# An antibody Fv against a Cylindrospermopsis DUF2442 protein

The starting design is an antibody Fv set against a DUF2442 domain-containing protein from Cylindrospermopsis, possibly just one domain of it. All structures and binding effects here are computed rather than measured.

Target sequence: MIRVFTVVAESDFHLILRFSNDEKRRFDMRPYLDMTVFQPLKNPGFFGLASVNYGTVVWPGEIDIAPETLYELSVRLPG

Starting design: VH: EVQLVQSGAEVKKPGESLKISCKGSGYNLINSLIGWVRQMPGKGLEWMGIIRIGEGVTRYSPSFQGQVTISADKSITTAYLQWSSLKASDTAMYYCARIDFSAAFDYWGQGTLVTVSS VL: DIVMTQTPLSSPVTLGQPASISCRSSQSLDLNEDDTILSWLQQRPGQPPRLLIYDASNRFSGVPDRFSGSGAGTDFTLKISRVEAEDVGVYYCMQSFSPDVTFGGGTKVEIK

The predicted pose of the binder on its target:
Amino acid sequence: MIRVFTVVAESDFHLILRFSNDEKRRFDMRPYLDMTVFQPLKNPGFFGLASVNYGTVVWPGEIDIAPETLYELSVRLPG
Amino acid sequence: EVQLVQSGAEVKKPGESLKISCKGSGYNLINSLIGWVRQMPGKGLEWMGIIRIGEGVTRYSPSFQGQVTISADKSITTAYLQWSSLKASDTAMYYCARIDFSAAFDYWGQGTLVTVSS
Amino acid sequence: DIVMTQTPLSSPVTLGQPASISCRSSQSLDLNEDDTILSWLQQRPGQPPRLLIYDASNRFSGVPDRFSGSGAGTDFTLKISRVEAEDVGVYYCMQSFSPDVTFGGGTKVEIK
Repeated sequence: MIRVFTVVAESDFHLILRFSNDEKRRFDMRPYLDMTVFQPLKNPGFFGLASVNYGTVVWPGEIDIAPETLYELSVRLPG
Repeated sequence: EVQLVQSGAEVKKPGESLKISCKGSGYNLINSLIGWVRQMPGKGLEWMGIIRIGEGVTRYSPSFQGQVTISADKSITTAYLQWSSLKASDTAMYYCARIDFSAAFDYWGQGTLVTVSS
Repeated sequence: DIVMTQTPLSSPVTLGQPASISCRSSQSLDLNEDDTILSWLQQRPGQPPRLLIYDASNRFSGVPDRFSGSGAGTDFTLKISRVEAEDVGVYYCMQSFSPDVTFGGGTKVEIK
């Protein structure tokens, strides 16, 4: 089961992720910001509070994304 | 009316610990973002980090990561900035400010002057 | 880090005359077609900063209409149409487009 180990929120609503299989990947959150549940993330300060909990990315207010979604829709980075 | 009231000025020696506070009143601040900003004597503004008071979740400026601790007590709507071991270079004015929906720092505390000297 | 560069460093102005302060960012601050995450702050002598302009051009509540902000992308301007004695202080631009906030170096407005 794929899990997120670390997350760093970047500018322009991107996440830098390290997964349980040691892959580093970059996820673009912008396509999802218009969904009702993700509307608070349009504030960059709030987006910047991304953390890892329960093996995935969580924001305040119980906002999360499934780790499989993050893995499957992200782009693999070198290193 | 939103108000941020900070704790009073501090005079400390190098190596001592310190915790300063920023108490919010008026609008419900549990769901607000509170930022900390340093201003060294005669210098500009430096962002240190932010916290969401309700959950206590933080993000630090890379320049301040590991140098300070930001925390909150939601029961009294208060954010804190804390040093485990002060240095003379920590001498500065420290402000807290609320971050609103527009990502602007719309309300500012009055500042806490911290002086660290032997 | 997004670098914010202000000019001039100091702006001595005759009372009643206009002042213009420039801010340039190292990358675009446009969130979308309508929103640009750029603020202007005023710090009077001995006082905390206060918000003047948010979203590049919107005056915050209680800010006199002699203050106006303009710009998009990487180039921004704060104008004071008629400088008053109470406008003396340091003005900062600030970007919060990034989760890592940065400020310009400040522009001192003073009466000559």

Residues are numbered sequentially along each chain, not by an antibody scheme. Heavy-chain Leu33, Ile50, Arg52 and Val57 cover a largely nonpolar target patch, formed by helical Gly45, Phe46 and Leu49 and the loop residue Pro60. Heavy-chain Glu55, Arg59 and Asp100 add hydrogen bonds. Light-chain Leu31 rests on target Phe13, light-chain Phe97 on target Asp12, and light-chain Pro99 on target Glu10 and Gly48. This design is the first running best.

## 1. Heavy-chain I50Y

I50Y is predicted to be very harmful. Ile50, in CDR-H2, lies against target Gly45 and Leu49, and with tyrosine there the complex cannot be modelled reliably. The larger ring probably lacks room against the helix. Isoleucine stays.

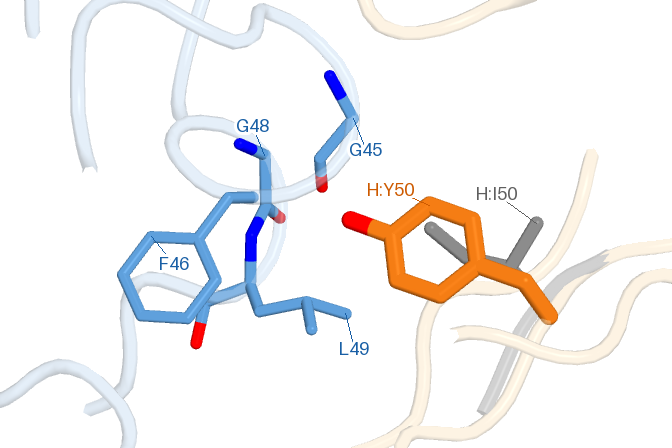
Heavy-chain I50Y is laid onto the earlier pose, with the old side chain gray, the new one orange, and target Gly45, Phe46, Gly48 and Leu49 blue. In every panel, a dashed line is a polar contact in that particular model; some don't hold up in repeat predictions, and the text doesn't count them.

## 2. Light-chain F60H

The prediction for F60H is that it does harm. Phe60, in CDR-L2, has no consistent contact with the target, yet the histidine candidate has no dependable binding pose. The contacts do not explain this, and the mutation is dropped.

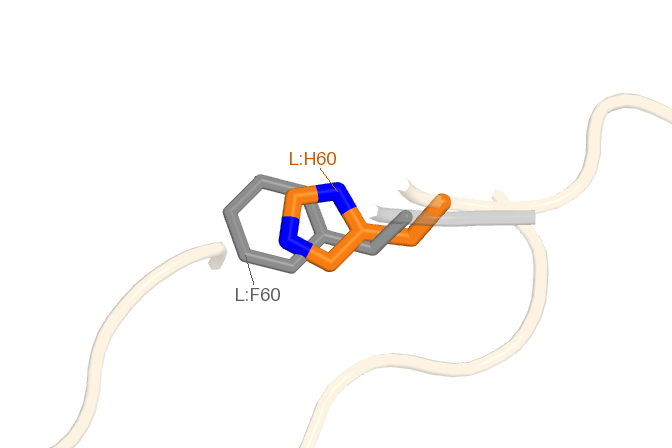
Light-chain F60H is shown with no target residue close enough to draw.

## 3. Heavy-chain D100E

D100E is predicted to be severely harmful and is set aside. Asp100, in CDR-H3, hydrogen-bonds through its backbone to target Asn43, whereas the glutamate candidate cannot be placed with confidence. Since the charge is unchanged, the extra methylene may disturb the loop shape that presents this backbone.

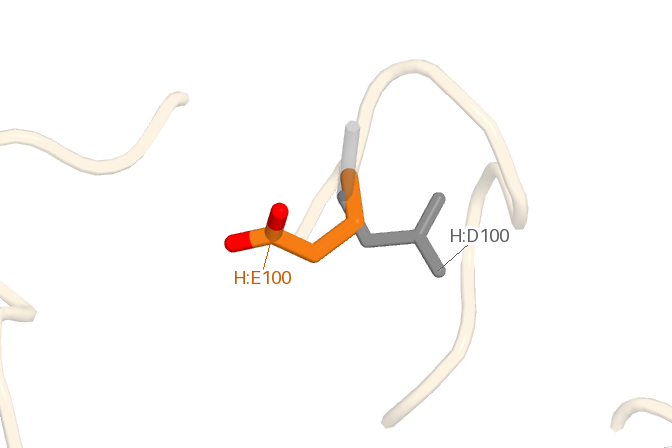
Heavy-chain D100E is laid onto the earlier pose, with no target residue near enough to draw.

## 4. Heavy-chain R52Y

R52Y is predicted to be very helpful, and this candidate becomes the running best. Arginine and tyrosine both reach from CDR-H2 to target Phe46 and Pro60, so the gain probably lies in the quality of the contact. An aromatic ring suits phenylalanine and proline, and avoids the cost of partly burying a charge.

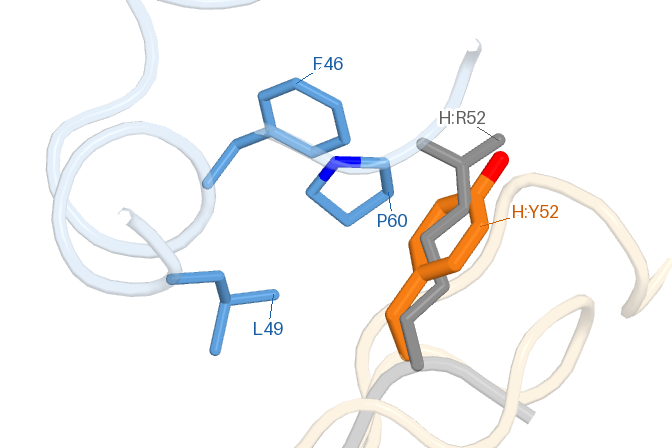
Heavy-chain R52Y appears with target Phe46, Leu49 and Pro60.

## 5. Heavy-chain I99M

I99M, predicted to be helpful, joins R52Y in the running best. In CDR-H3, Ile99 only grazes target Asn43, while methionine brushes Gly45 as well. Meanwhile heavy-chain Ile50 loses its packing on target Gly45 and Leu49. The flexible, unbranched methionine may fit more easily beside the helix, though such faint contacts leave the cause uncertain.

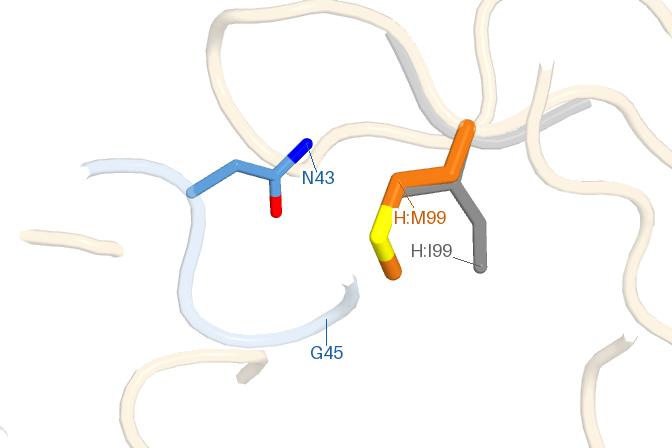
Heavy-chain I99M is shown beside target Asn43 and Gly45.

## 6. Heavy-chain R59N

R59N is predicted to be strongly harmful. Arg59, in CDR-H2, hydrogen-bonds to the backbone of target Ala9 and Gly48 and also leans on Gly48. Asparagine keeps the packing but neither bond, presumably because it is too short to bridge strand and helix. Arginine is retained.

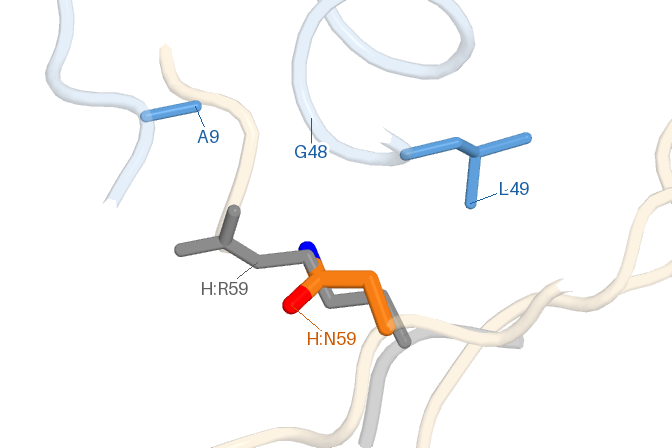
Heavy-chain R59N appears with target Ala9, Gly48 and Leu49.

## 7. Heavy-chain Y52D

Y52D is predicted to be harmful, so tyrosine remains. Aspartate still meets target Pro60 but gives up the contact with Phe46. A short carboxylate seems a poor substitute for a ring that spans both nonpolar residues.

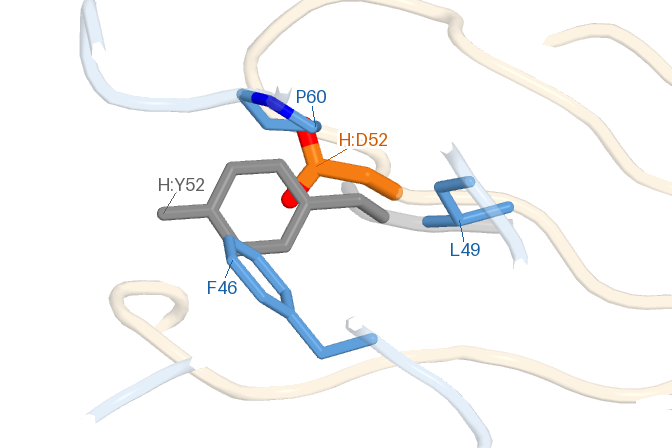
Heavy-chain Y52D is drawn with target Phe46, Leu49 and Pro60.

## 8. Light-chain S98G

S98G is expected to be very harmful and is not kept. Ser98, in CDR-L3, just brushes target Ser11, and glycine adds a faint contact with Pro44. Next door, however, light-chain Pro99 loses its packing against target Ala9 and Gly48. Glycine may loosen the loop that positions this proline.

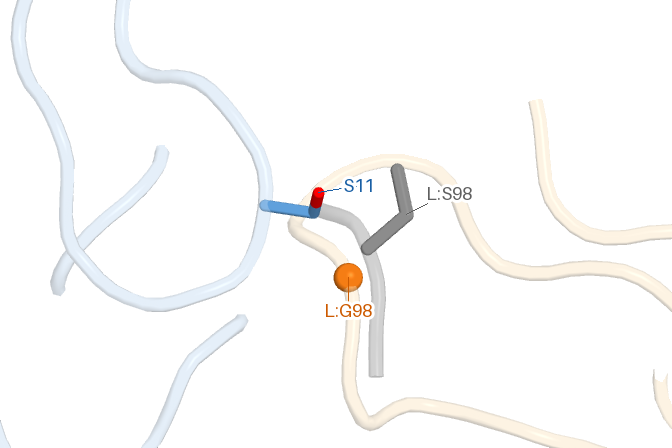
Light-chain S98G is shown near target Ser11.

## 9. Heavy-chain L33S

A strongly harmful effect is predicted for L33S. Leu33, in CDR-H1, covers target Gly45 and Phe46, and with serine the binding pose becomes uncertain. A small polar side chain probably cannot shield this hydrophobic face of the helix. Leucine stays.

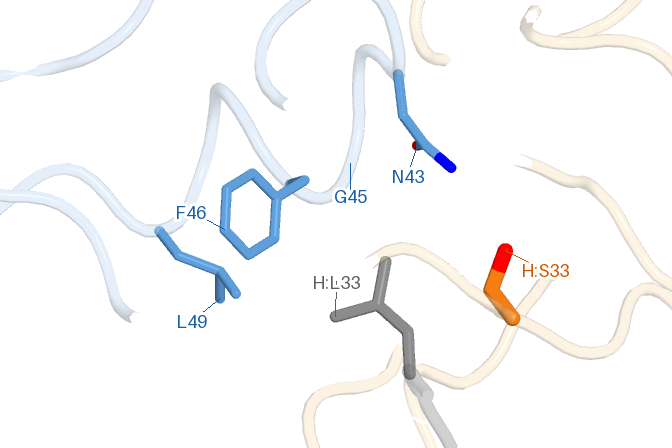
Heavy-chain L33S appears with target Asn43, Gly45, Phe46 and Leu49.

## 10. Light-chain P99S

P99S is predicted to be very harmful and is discarded. In the running best, this CDR-L3 proline nestles against target Ala9, Glu10, Ser11 and Gly48. Serine instead hydrogen-bonds to the backbone of target Pro44 and Gly48, while light-chain Phe97 loses its packing on target Ser11. The new bonds apparently cannot repay the loss of the ring's fit and rigidity.

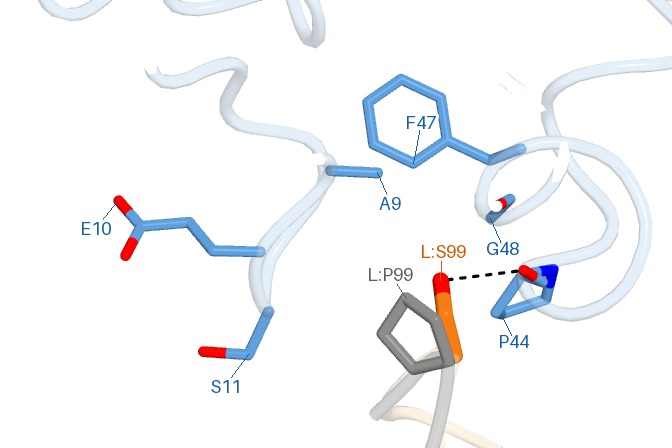
Light-chain P99S is shown among target Ala9, Glu10, Ser11, Pro44, Phe47 and Gly48.

## 11. Heavy-chain Y52K

Y52K is predicted to be severely harmful, leaving the running best unchanged. Lysine touches target Phe46 and Pro60 just as tyrosine does, so the partners alone do not explain the loss. Both lysine and arginine fall far behind tyrosine, and aspartate less so, suggesting that the site favors a ring and particularly dislikes a long, positive side chain.

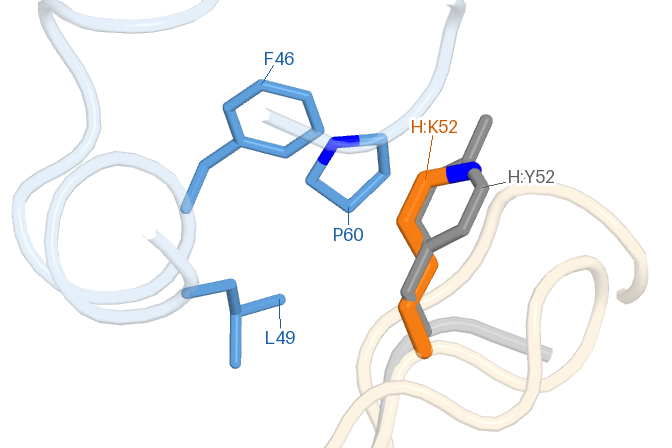
Heavy-chain Y52K appears beside target Phe46, Leu49 and Pro60.

## 12. Light-chain P99R

The predicted effect of P99R is very harmful, and proline is kept. Where proline fits between the target's Ala9 to Ser11 strand and Gly48, arginine yields no trustworthy pose. It is probably too bulky here and, like serine, removes proline's restraint on the loop.

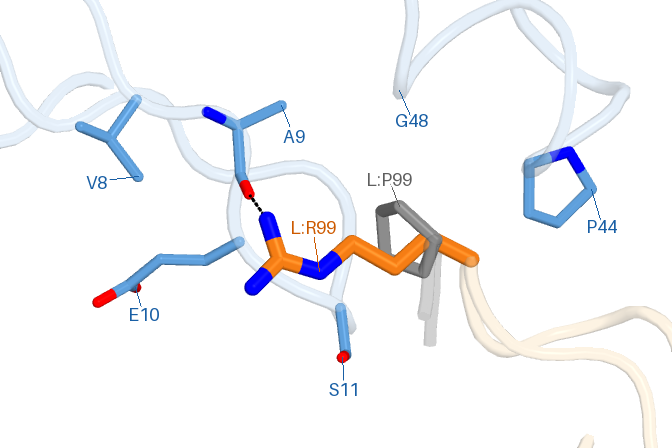
Light-chain P99R is drawn with target Val8, Ala9, Glu10, Ser11, Pro44 and Gly48.

## 13. Heavy-chain F101D

F101D is predicted to be helpful and is carried forward with R52Y/I99M. Both residues at this CDR-H3 position only skim target Asn43, so direct contacts do not account for the gain. One possibility is that aspartate suits the loop better than a hydrophobic ring with little target surface to cover.

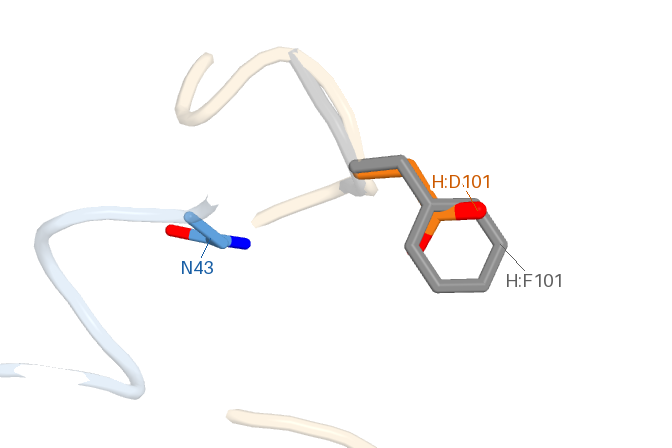
Heavy-chain F101D is shown near target Asn43.

## 14. Heavy-chain E55L

E55L is predicted to be harmful. Glu55, in CDR-H2, rests on target Pro60 and hydrogen-bonds to the backbone of Gly61. Leucine preserves the packing, but its side chain cannot form the bond, which likely explains the loss. Glutamate stays.

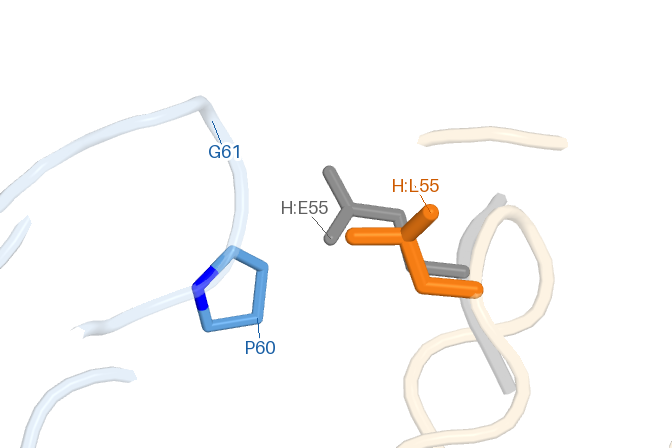
Heavy-chain E55L appears with target Pro60 and Gly61.

## 15. Light-chain D30S

D30S is predicted to be harmless, with essentially no change. Neither aspartate nor serine at this CDR-L1 position keeps in touch with the target. Light-chain Ile37 gains a contact with target Pro44, to no evident benefit, and the running best keeps aspartate.

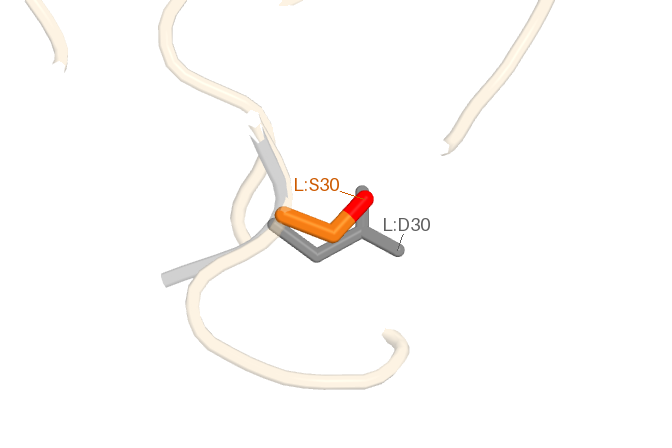
Light-chain D30S is shown with no target residue within drawing range.

## 16. Heavy-chain E55R

E55R is predicted to be harmful and is not adopted. Arginine forms a salt bridge with target Glu62 in place of glutamate's contacts with Pro60 and Gly61, and light-chain Phe97 no longer rests on target Ser11. Both leucine and arginine forfeit the Gly61 bond, suggesting that neither packing nor a new ion pair replaces it.

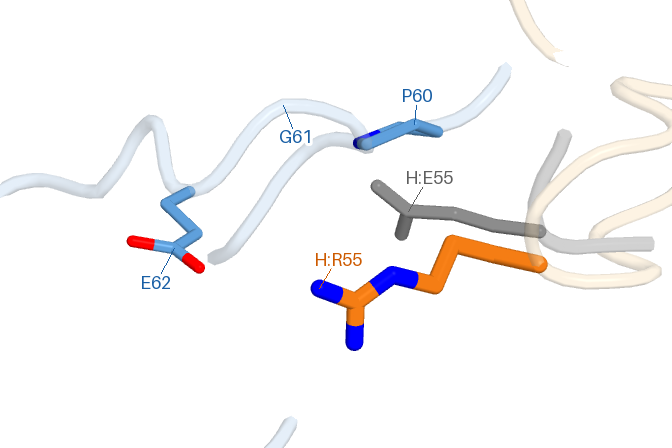
Heavy-chain E55R is drawn with target Pro60, Gly61 and Glu62.

## The overall best design

The best of the series carries heavy-chain R52Y/I99M/F101D with an unchanged light chain. It is predicted to bind far better than the start, through a confidently modelled interface.

Final design: VH: EVQLVQSGAEVKKPGESLKISCKGSGYNLINSLIGWVRQMPGKGLEWMGIIYIGEGVTRYSPSFQGQVTISADKSITTAYLQWSSLKASDTAMYYCARMDDSAAFDYWGQGTLVTVSS VL: DIVMTQTPLSSPVTLGQPASISCRSSQSLDLNEDDTILSWLQQRPGQPPRLLIYDASNRFSGVPDRFSGSGAGTDFTLKISRVEAEDVGVYYCMQSFSPDVTFGGGTKVEIK

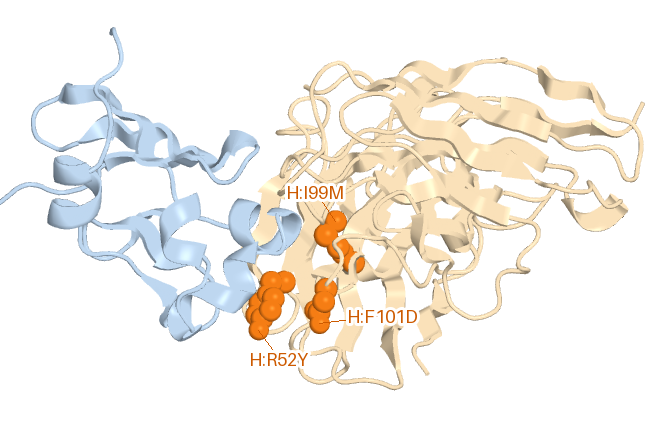
The whole final complex shows the target in pale blue, the binder in pale orange, and the side chains of heavy-chain R52Y/I99M/F101D as orange spheres.

## What this target wants from a binder

The predictions favor nonpolar cover over target Gly45, Phe46, Leu49 and Pro60, supplied by an aromatic ring at heavy-chain position 52 alongside aliphatic Leu33 and Val57. Around this patch they favor hydrogen bonds: heavy-chain Arg59 to the backbone of target Ala9 and Gly48, heavy-chain Glu55 to that of target Gly61, and the backbone of heavy-chain Asp100 to target Asn43. Heavy-chain Met99 and Asp101 are preferred despite scant contact.

On the light chain, the predictions favor a compact, rigid Pro99 with Ser98 beside it, while Leu31 and Phe97 cover target Ser11 to Phe13.

They disfavor charge at heavy-chain position 52, especially positive charge, as well as a bulky ring at 50, a small polar residue at 33, a longer acid at 100, and replacements at 55 or 59 that give up the bonds to the target backbone. Light-chain mutations to avoid are histidine at 60, glycine at 98 and loss of the proline at 99.